Student: What surface of the target does this binder cover?

Tutor: It covers a mostly helical face of YdfH, a putative HTH-type transcriptional regulator from Roseobacteraceae, along with neighbouring loops and a little strand. The binder is a helical miniprotein of 91 residues. All the structures and binding outcomes here come from computation, not measurement.

Student: The target sequence is: MSTSVDLVYEQVRQMAANFEFKPAERINESELSKRLGASRTPLREAMNRLTAEGLLVFEPGRGFFCQPLTPELVVHLYEVREALETAAIRAAVERASDDHIAAISEFLADTADRYADGTPTKEIVRLDEEFHLMIAELSSNPELVNMIKLTYERIRYVRWIAMRERIDITHSAHLHIFEALENRDAHAAEERMRTHIKTHNAEATEIVGKAYSNLYVPQH

The starting binder is: MTKEEKRQASKALIEKGLALAAQLRAQLDADGSPKNAESYELLDENEADVRAVKAEFDENGGISFQSDDILQFSLLFLGMYIYQFEKRMAR

The predicted pose of the binder on its target:
Amino acid sequence: MSTSVDLVYEQVRQMAANFEFKPAERINESELSKRLGASRTPLREAMNRLTAEGLLVFEPGRGFFCQPLTPELVVHLYEVREALETAAIRAAVERASDDHIAAISEFLADTADRYADGTPTKEIVRLDEEFHLMIAELSSNPELVNMIKLTYERIRYVRWIAMRERIDITHSAHLHIFEALENRDAHAAEERMRTHIKTHNAEATEIVGKAYSNLYVPQH
Amino acid sequence: MTKEEKRQASKALIEKGLALAAQLRAQLDADGSPKNAESYELLDENEADVRAVKAEFDENGGISFQSDDILQFSLLFLGMYIYQFEKRMAR
């Protein structure tokens, strides 16, 4: 099973999510096949799965591409993020054990000092994602967790760029959300998560929209 | 769009990409912050992509669809980063 579709899928997914493919970059299937040690059939099946999930795009006659970045897509993915994460924290309030909630408190305490100008931005993005995914795990719904993880992977490039502006307020926003979870206040938890995500969406949308306006005429 | 119009559009975008890369580098140099290390790494990568597309253009008189896609992304990235940097400096 060394070259199974599942293994190849995870390898390509991680390459896309970790910036080894740039947005809109065409994927060279022959080079990827050699690099991963996978034959054409399992590679194509893996890439078709990633296309169905939106990490890749297939264009007839041109092949597979890493998902392009557009202002509209960013807005839509943040709306999806909001819907999923508010549902996740609502479920977490109801379903999480006190021990699991305490683990989040410990994580926040242990990582507070890393939200600093000297910390690589990729690490800050990872810590932010880990906080949100820990909450999603407390929903006890692995389908919800997987959808949230995929959404983060699709917007990570934009979040990387935007996060440099948010370093000093991210930890305090997480503490604010966590307080509602700790108190088992579903209404407050949901609202604090929604507000947190809406603030990030507005900034990400502005950054992408401004950059997009600097391009000449689209060539498609 | 005619073949010559496409060629001139590609040339213009390549020149814009190099100009944006130079602009961002000058801004990062003037800022001098150690937290810009990641910015330099990504700048170098995107500038290298633009220069590779330019080399293809200079050799062939045009660029492939794939190179055009890479070029569009590089311009988008450089634009986002310049905007973010200028917004941070204005605070």

What does L75V, in the binder's third helix, do?

Tutor: It is predicted to be helpful. The starting design has no reliable placement on the target, whereas the mutant settles with Val75 against the target's Asn214 and Leu215. The shorter side chain may fit more easily there, though there are no earlier contacts to compare. This mutant becomes the parent, the best design so far, against which the next is judged.

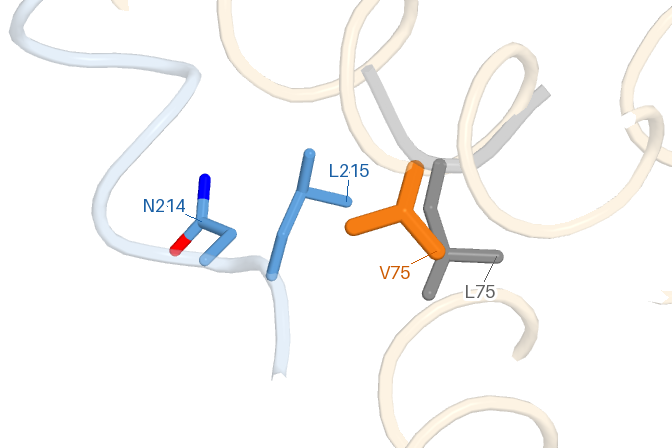
L75V beside target Asn214 and Leu215, with the old side chain in gray, the new one in orange and target residues in blue. Each close-up shows one of several predicted models, with close polar atoms joined by dashes; some don't hold up in repeat predictions, and the text doesn't count them.

Student: What about D69G, in the same helix?

Tutor: This mutation is also predicted to be helpful, and it is kept. Asp69 forms a salt bridge with target Arg62, while glycine only grazes target Pro23 and Ala24. Elsewhere, binder Ser39 gains a hydrogen bond to target Arg164 and the binder's Phe65 meets the target's own Phe65, though other contacts go. Removing the side chain may let the helix settle in a way that outweighs the lost bridge.

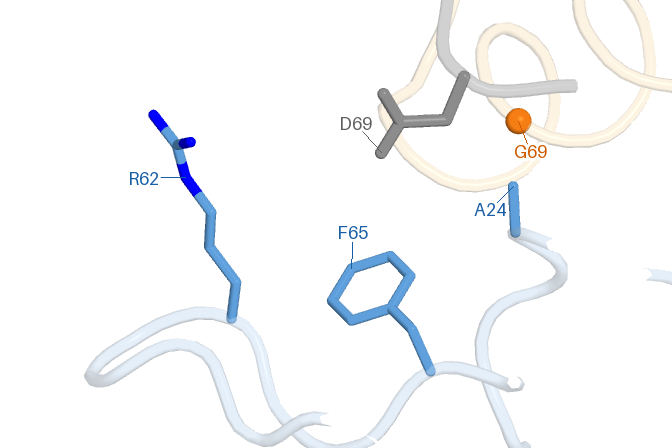
D69G with target Ala24, Arg62 and Phe65.

Student: And if the binder's Phe65 becomes acidic, in F65E?

Tutor: The prediction is helpful, so F65E joins the parent. The phenylalanine rests against target Arg62 and Phe65. Glutamate lies against target Arg26 and Arg62 and forms a salt bridge with the latter, so an acid seems to suit this basic patch better than a ring does. Binder Gln66 and Ile70 also gain contacts with target Glu25.

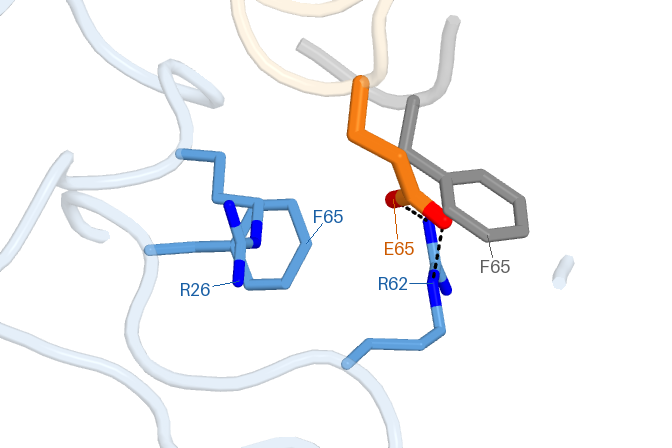
F65E with target Arg26, Arg62 and Phe65.

Student: How does Y83V fare, further along the third helix?

Tutor: It is predicted to be harmless but no gain, so the parent stays. Tyr83 hydrogen-bonds to target Glu206 and lies across Glu206, Ile207 and Lys210. Valine gives up Glu206 and touches target Ala211 instead. A new salt bridge from binder Lys87 to target Glu203 may make up the difference.

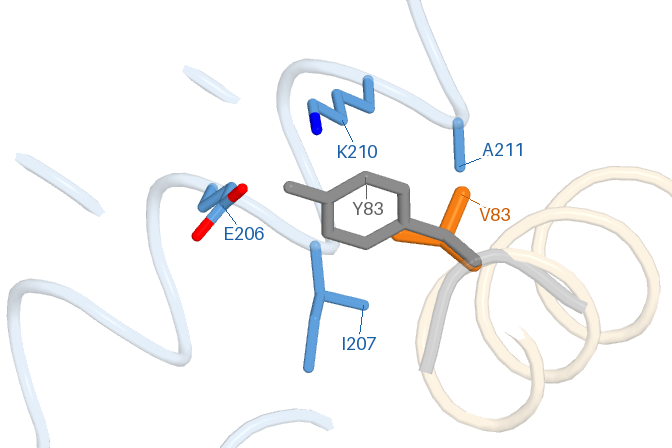
Y83V with target Glu206, Ile207, Lys210 and Ala211.

Student: What happens next door, with Q84E?

Tutor: That too is predicted to be harmless, and it is not carried forward. Gln84 touches target Glu165 and Ile207, while glutamate turns to target Ile161 and Arg164, pairing its charge with the arginine. Binder Arg88 and Arg91 lose their salt bridges to target Glu165, so the gains and losses plausibly cancel.

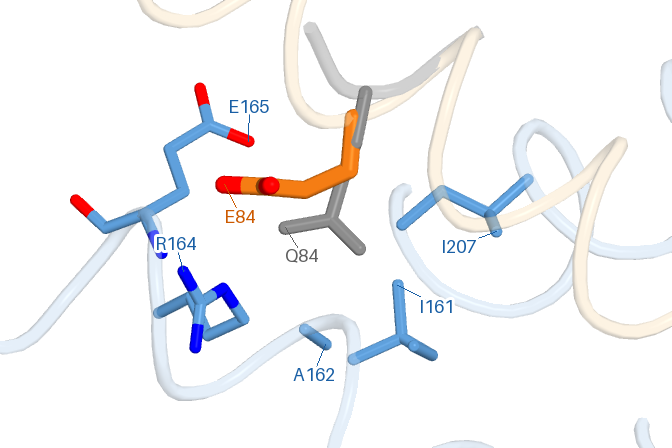
Q84E with target Ile161, Ala162, Arg164, Glu165 and Ile207.

Student: What does I70Y do, near the start of that helix?

Tutor: It is predicted to be harmful, and Ile70 stays. Isoleucine leans on target Glu25. Tyrosine keeps that contact, adds a hydrogen bond to it and reaches target Lys22. These contacts do not explain the result, and they show that touching more of the target need not improve a design.

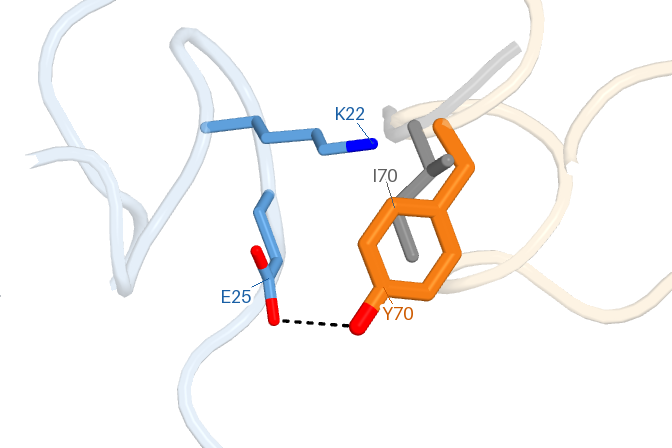
I70Y with target Lys22 and Glu25.

Student: What about D49W in the second helix together with Q66Y in the third?

Tutor: The pair is predicted to be very harmful and is dropped. Trp49 lies against target Lys22 and Glu25 but cannot replace the salt bridge from Asp49 to Lys22. Gln66 hydrogen-bonds to target Glu25, whereas Tyr66 bonds to target Glu59 and touches Arg62 and Phe65 there. The whole binder shifts, and its first helix loses contacts with target Asn214 and Leu215. The added bulk may force that shift, but neither mutation can be blamed alone.

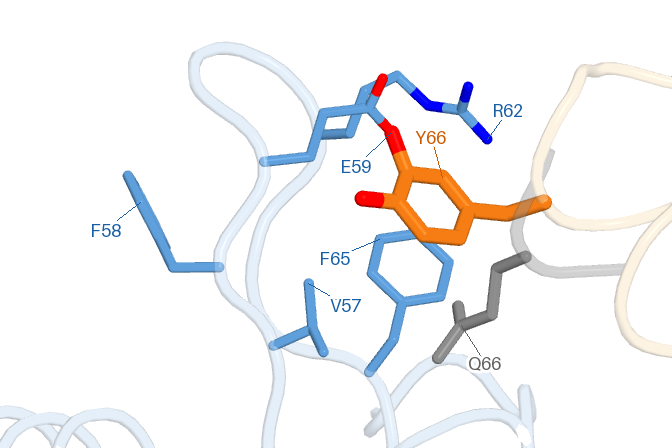
Q66Y, with the old binder laid onto the new pose, beside target Val57, Phe58, Glu59, Arg62 and Phe65.

Student: And M80I in the third helix, with R91H at the binder's tail?

Tutor: This mutant is predicted to be very harmful as well, so the parent stands. Met80 nestles among target Ile161, Ile207, Val208 and Ala211, and Arg91 forms a salt bridge with target Glu165. With both changed, the binder has no dependable pose. Branched isoleucine may fit poorly where flexible methionine lies, and mostly neutral histidine is a poor substitute for arginine, but their effects cannot be separated here.

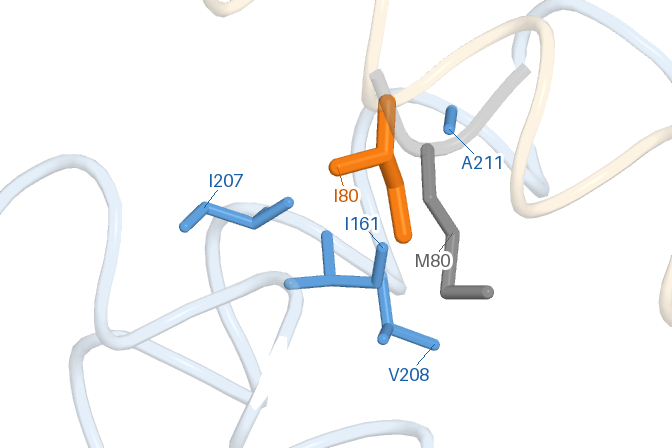
M80I with target Ile161, Ile207, Val208 and Ala211.

Student: What does K16A do in the first helix?

Tutor: The prediction is harmful, so Lys16 is retained. Its long side chain reaches target Asn214, while alanine makes no lasting contact, although binder Ala12 and Gln72 gain contacts with target Val217 and Leu215, respectively. Lost reach is at best a partial explanation, since the same lysine contact disappears in the harmless Y83V mutant.

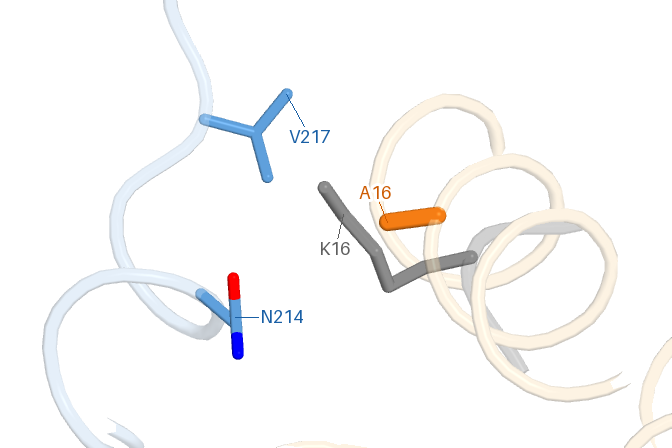
K16A with target Asn214 and Val217.

Student: Back at position 84, how does Q84M compare with the parent?

Tutor: It is predicted to be harmful and is set aside. Methionine keeps glutamine's contacts with target Glu165 and Ile207 and adds Ile161. Binder Gln66 loses its hydrogen bond to target Glu25, and binder Arg91 its salt bridge to Glu165. Q84E loses that bridge too but forms another, which a nonpolar side chain cannot do, and that may be the difference.

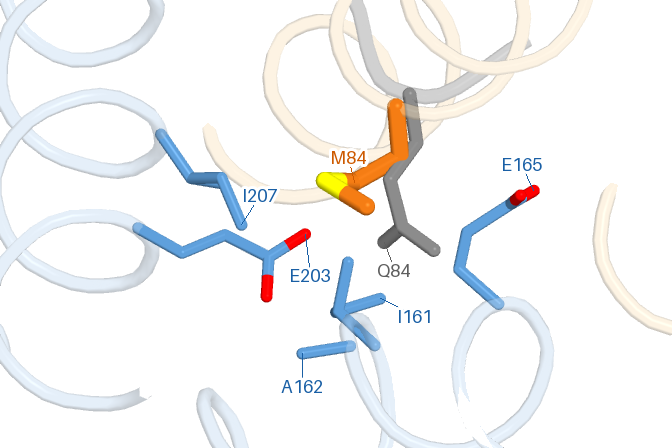
Q84M with target Ile161, Ala162, Glu165, Glu203 and Ile207.

Student: What about M80V, with nothing else changed?

Tutor: This is predicted to be very harmful, and Met80 stays. Valine still touches target Ile207 and Ala211 but falls short of Ile161 and Val208. The binder's first helix also loses packing against target Asn214 and Leu215. Methionine's length appears necessary to span this hydrophobic patch, so being nonpolar is not enough.

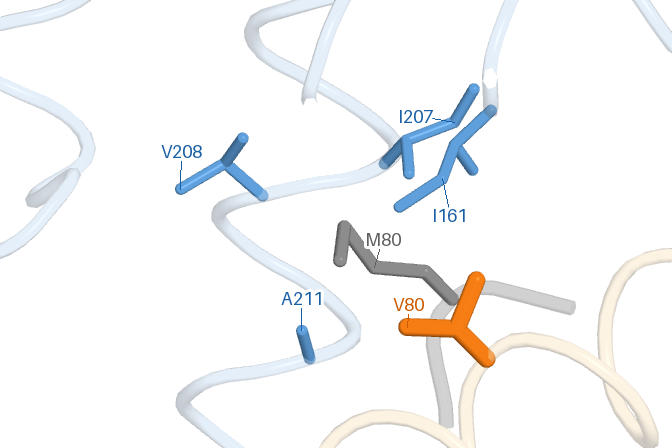
M80V with target Ile161, Ile207, Val208 and Ala211.

Student: How do F77A and Y81E fare together in the third helix?

Tutor: They are predicted to be helpful, and both enter the parent. Phe77 sits against target Trp160 and Ile161, while Ala77 touches target Tyr157, which binder Met80 now reaches too. Tyr81 has no stable partner, but Glu81 forms a salt bridge with target Arg164, as binder Glu38 loses its own. A closer fit or a better placed charge could be responsible, and neither mutation is tested alone.

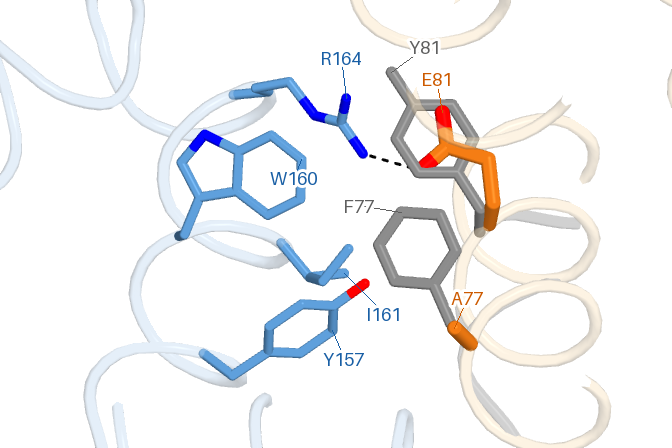
F77A and Y81E with target Tyr157, Trp160, Ile161 and Arg164.

Student: On this parent, what do V75A and Y83V do together?

Tutor: The combination is predicted to be harmless, leaving the parent as it is. Ala75 keeps target Leu215 but lets go of Asn214, and Val83 again trades target Glu206 for Ala211. Binder Lys16 gains a hydrogen bond to Asn214 and a contact with Leu215, which may compensate.

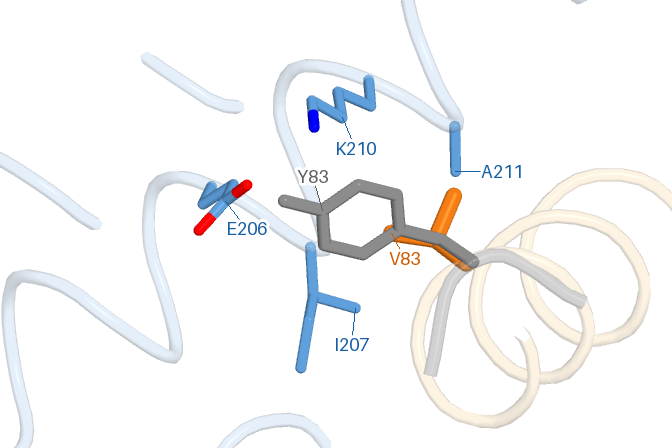
Y83V in the double mutant, with target Glu206, Ile207, Lys210 and Ala211.

Student: And V75A by itself?

Tutor: Harmless is again the prediction, and Val75 stays. Alanine touches only target Leu215, while binder Lys16 once more hydrogen-bonds to the vacated Asn214 and binder Leu76 gains contact with Leu215. Taken with L75V, this suggests that position 75 suits a side chain smaller than leucine.

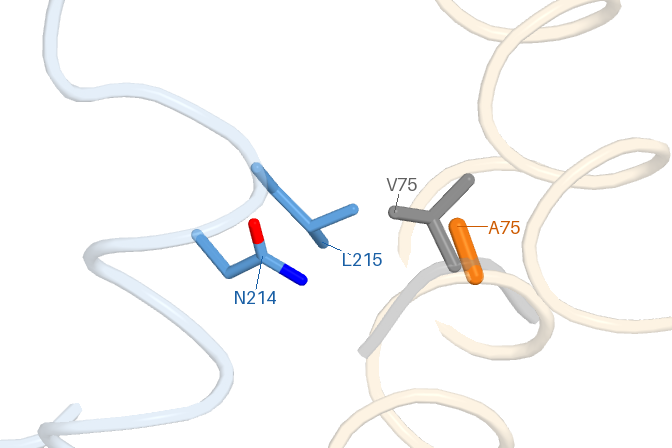
V75A with target Asn214 and Leu215.

Student: What if Y83V is paired with L42A, in the second helix?

Tutor: That mutant is predicted to be harmless and is not adopted. Leu42 rests on target Trp160, whereas alanine only brushes Trp160 and Arg164. Val83 exchanges target Glu206 for Ala211, and binder Lys87 gains a salt bridge to target Glu203, perhaps offsetting the tyrosine's lost hydrogen bond.

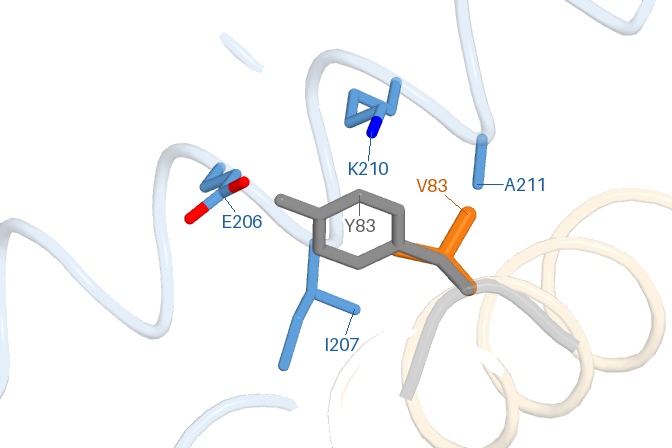
Y83V in this pairing, with target Glu206, Ile207, Lys210 and Ala211.

Student: How does Y83V alone fare on the current parent?

Tutor: Here it is predicted to be harmful, so Tyr83 remains. Valine loses target Glu206 and keeps Ile207 and Lys210, but without the Ala211 contact seen in the other Val83 mutants. Binder Arg91 also comes close to the like charge of target Arg166. Either could contribute, and the effect of this mutation evidently depends on the rest of the sequence.

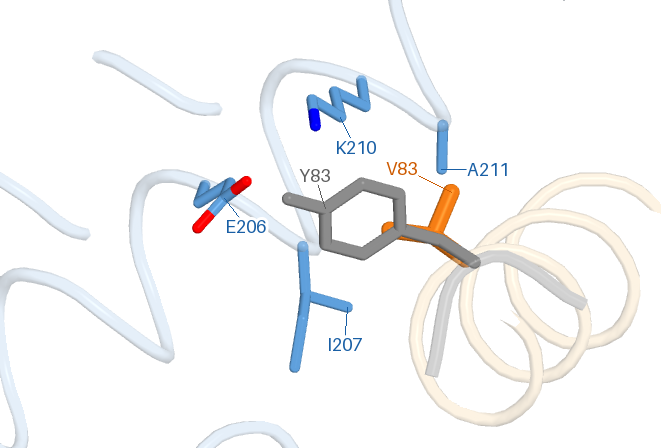
Y83V alone, with target Glu206, Ile207, Lys210 and Ala211.

Student: And L42A alone?

Tutor: It is predicted to be harmless, and the parent is unchanged. Leucine's contact with target Trp160 dwindles to a light touch, while binder Ser39 gains a hydrogen bond to target Arg164 and binder Glu81 meets target Ile161. A large side chain at position 42 seems dispensable.

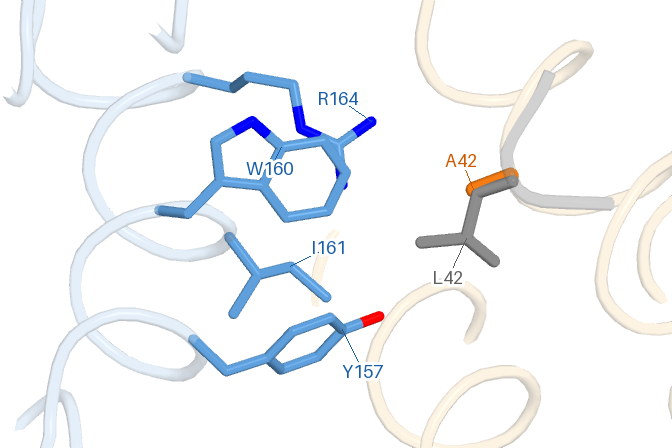
L42A with target Tyr157, Trp160, Ile161 and Arg164.

Student: Which design is best overall?

Tutor: The one carrying L75V, D69G, F65E, F77A and Y81E. It is predicted to be far better than the start, with a confidently modelled interface. Its sequence is: MTKEEKRQASKALIEKGLALAAQLRAQLDADGSPKNAESYELLDENEADVRAVKAEFDENGGISEQSDGILQFSVLALGMEIYQFEKRMAR

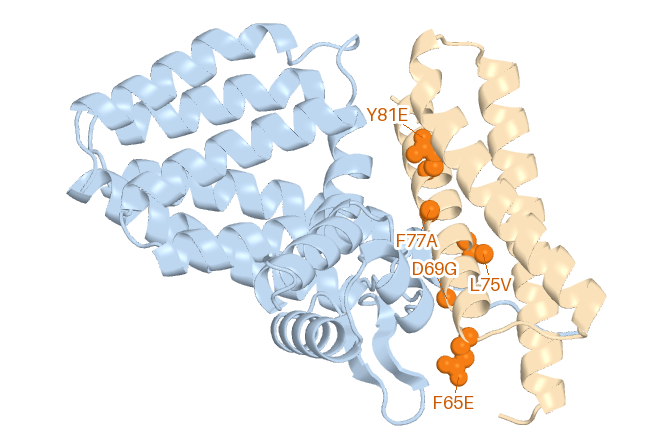
The whole final complex, with the target in pale blue, the binder in pale orange and the side chains that differ from the start as orange spheres.

Student: So what does this target want from a binder?

Tutor: The predictions favor an interface carried by the third helix, with a hydrophobic centre. A long, flexible Met80 spans target Tyr157, Ile161, Ile207, Val208 and Ala211. Binder Phe73 and Leu76 add packing nearby, though neither is varied. Small residues suit the surroundings: glycine at 69, valine or alanine at 75, and alanine at 77 when paired with Glu81.

Around that centre, they favor complementary charges: binder Glu65 for target Arg62, Glu81 for target Arg164, and Arg88 and Arg91 for target Glu165. Position 84 does better with glutamine or glutamate than with methionine. Tyr83 is the safer choice beside target Glu206, and binder Lys16 is worth keeping near target Asn214.

They disfavor shortening Met80 to valine, trimming Lys16 to alanine, combining M80I with R91H, and placing bulky aromatics near target Lys22 and Glu25, whether at binder position 70 or at 49 and 66 together.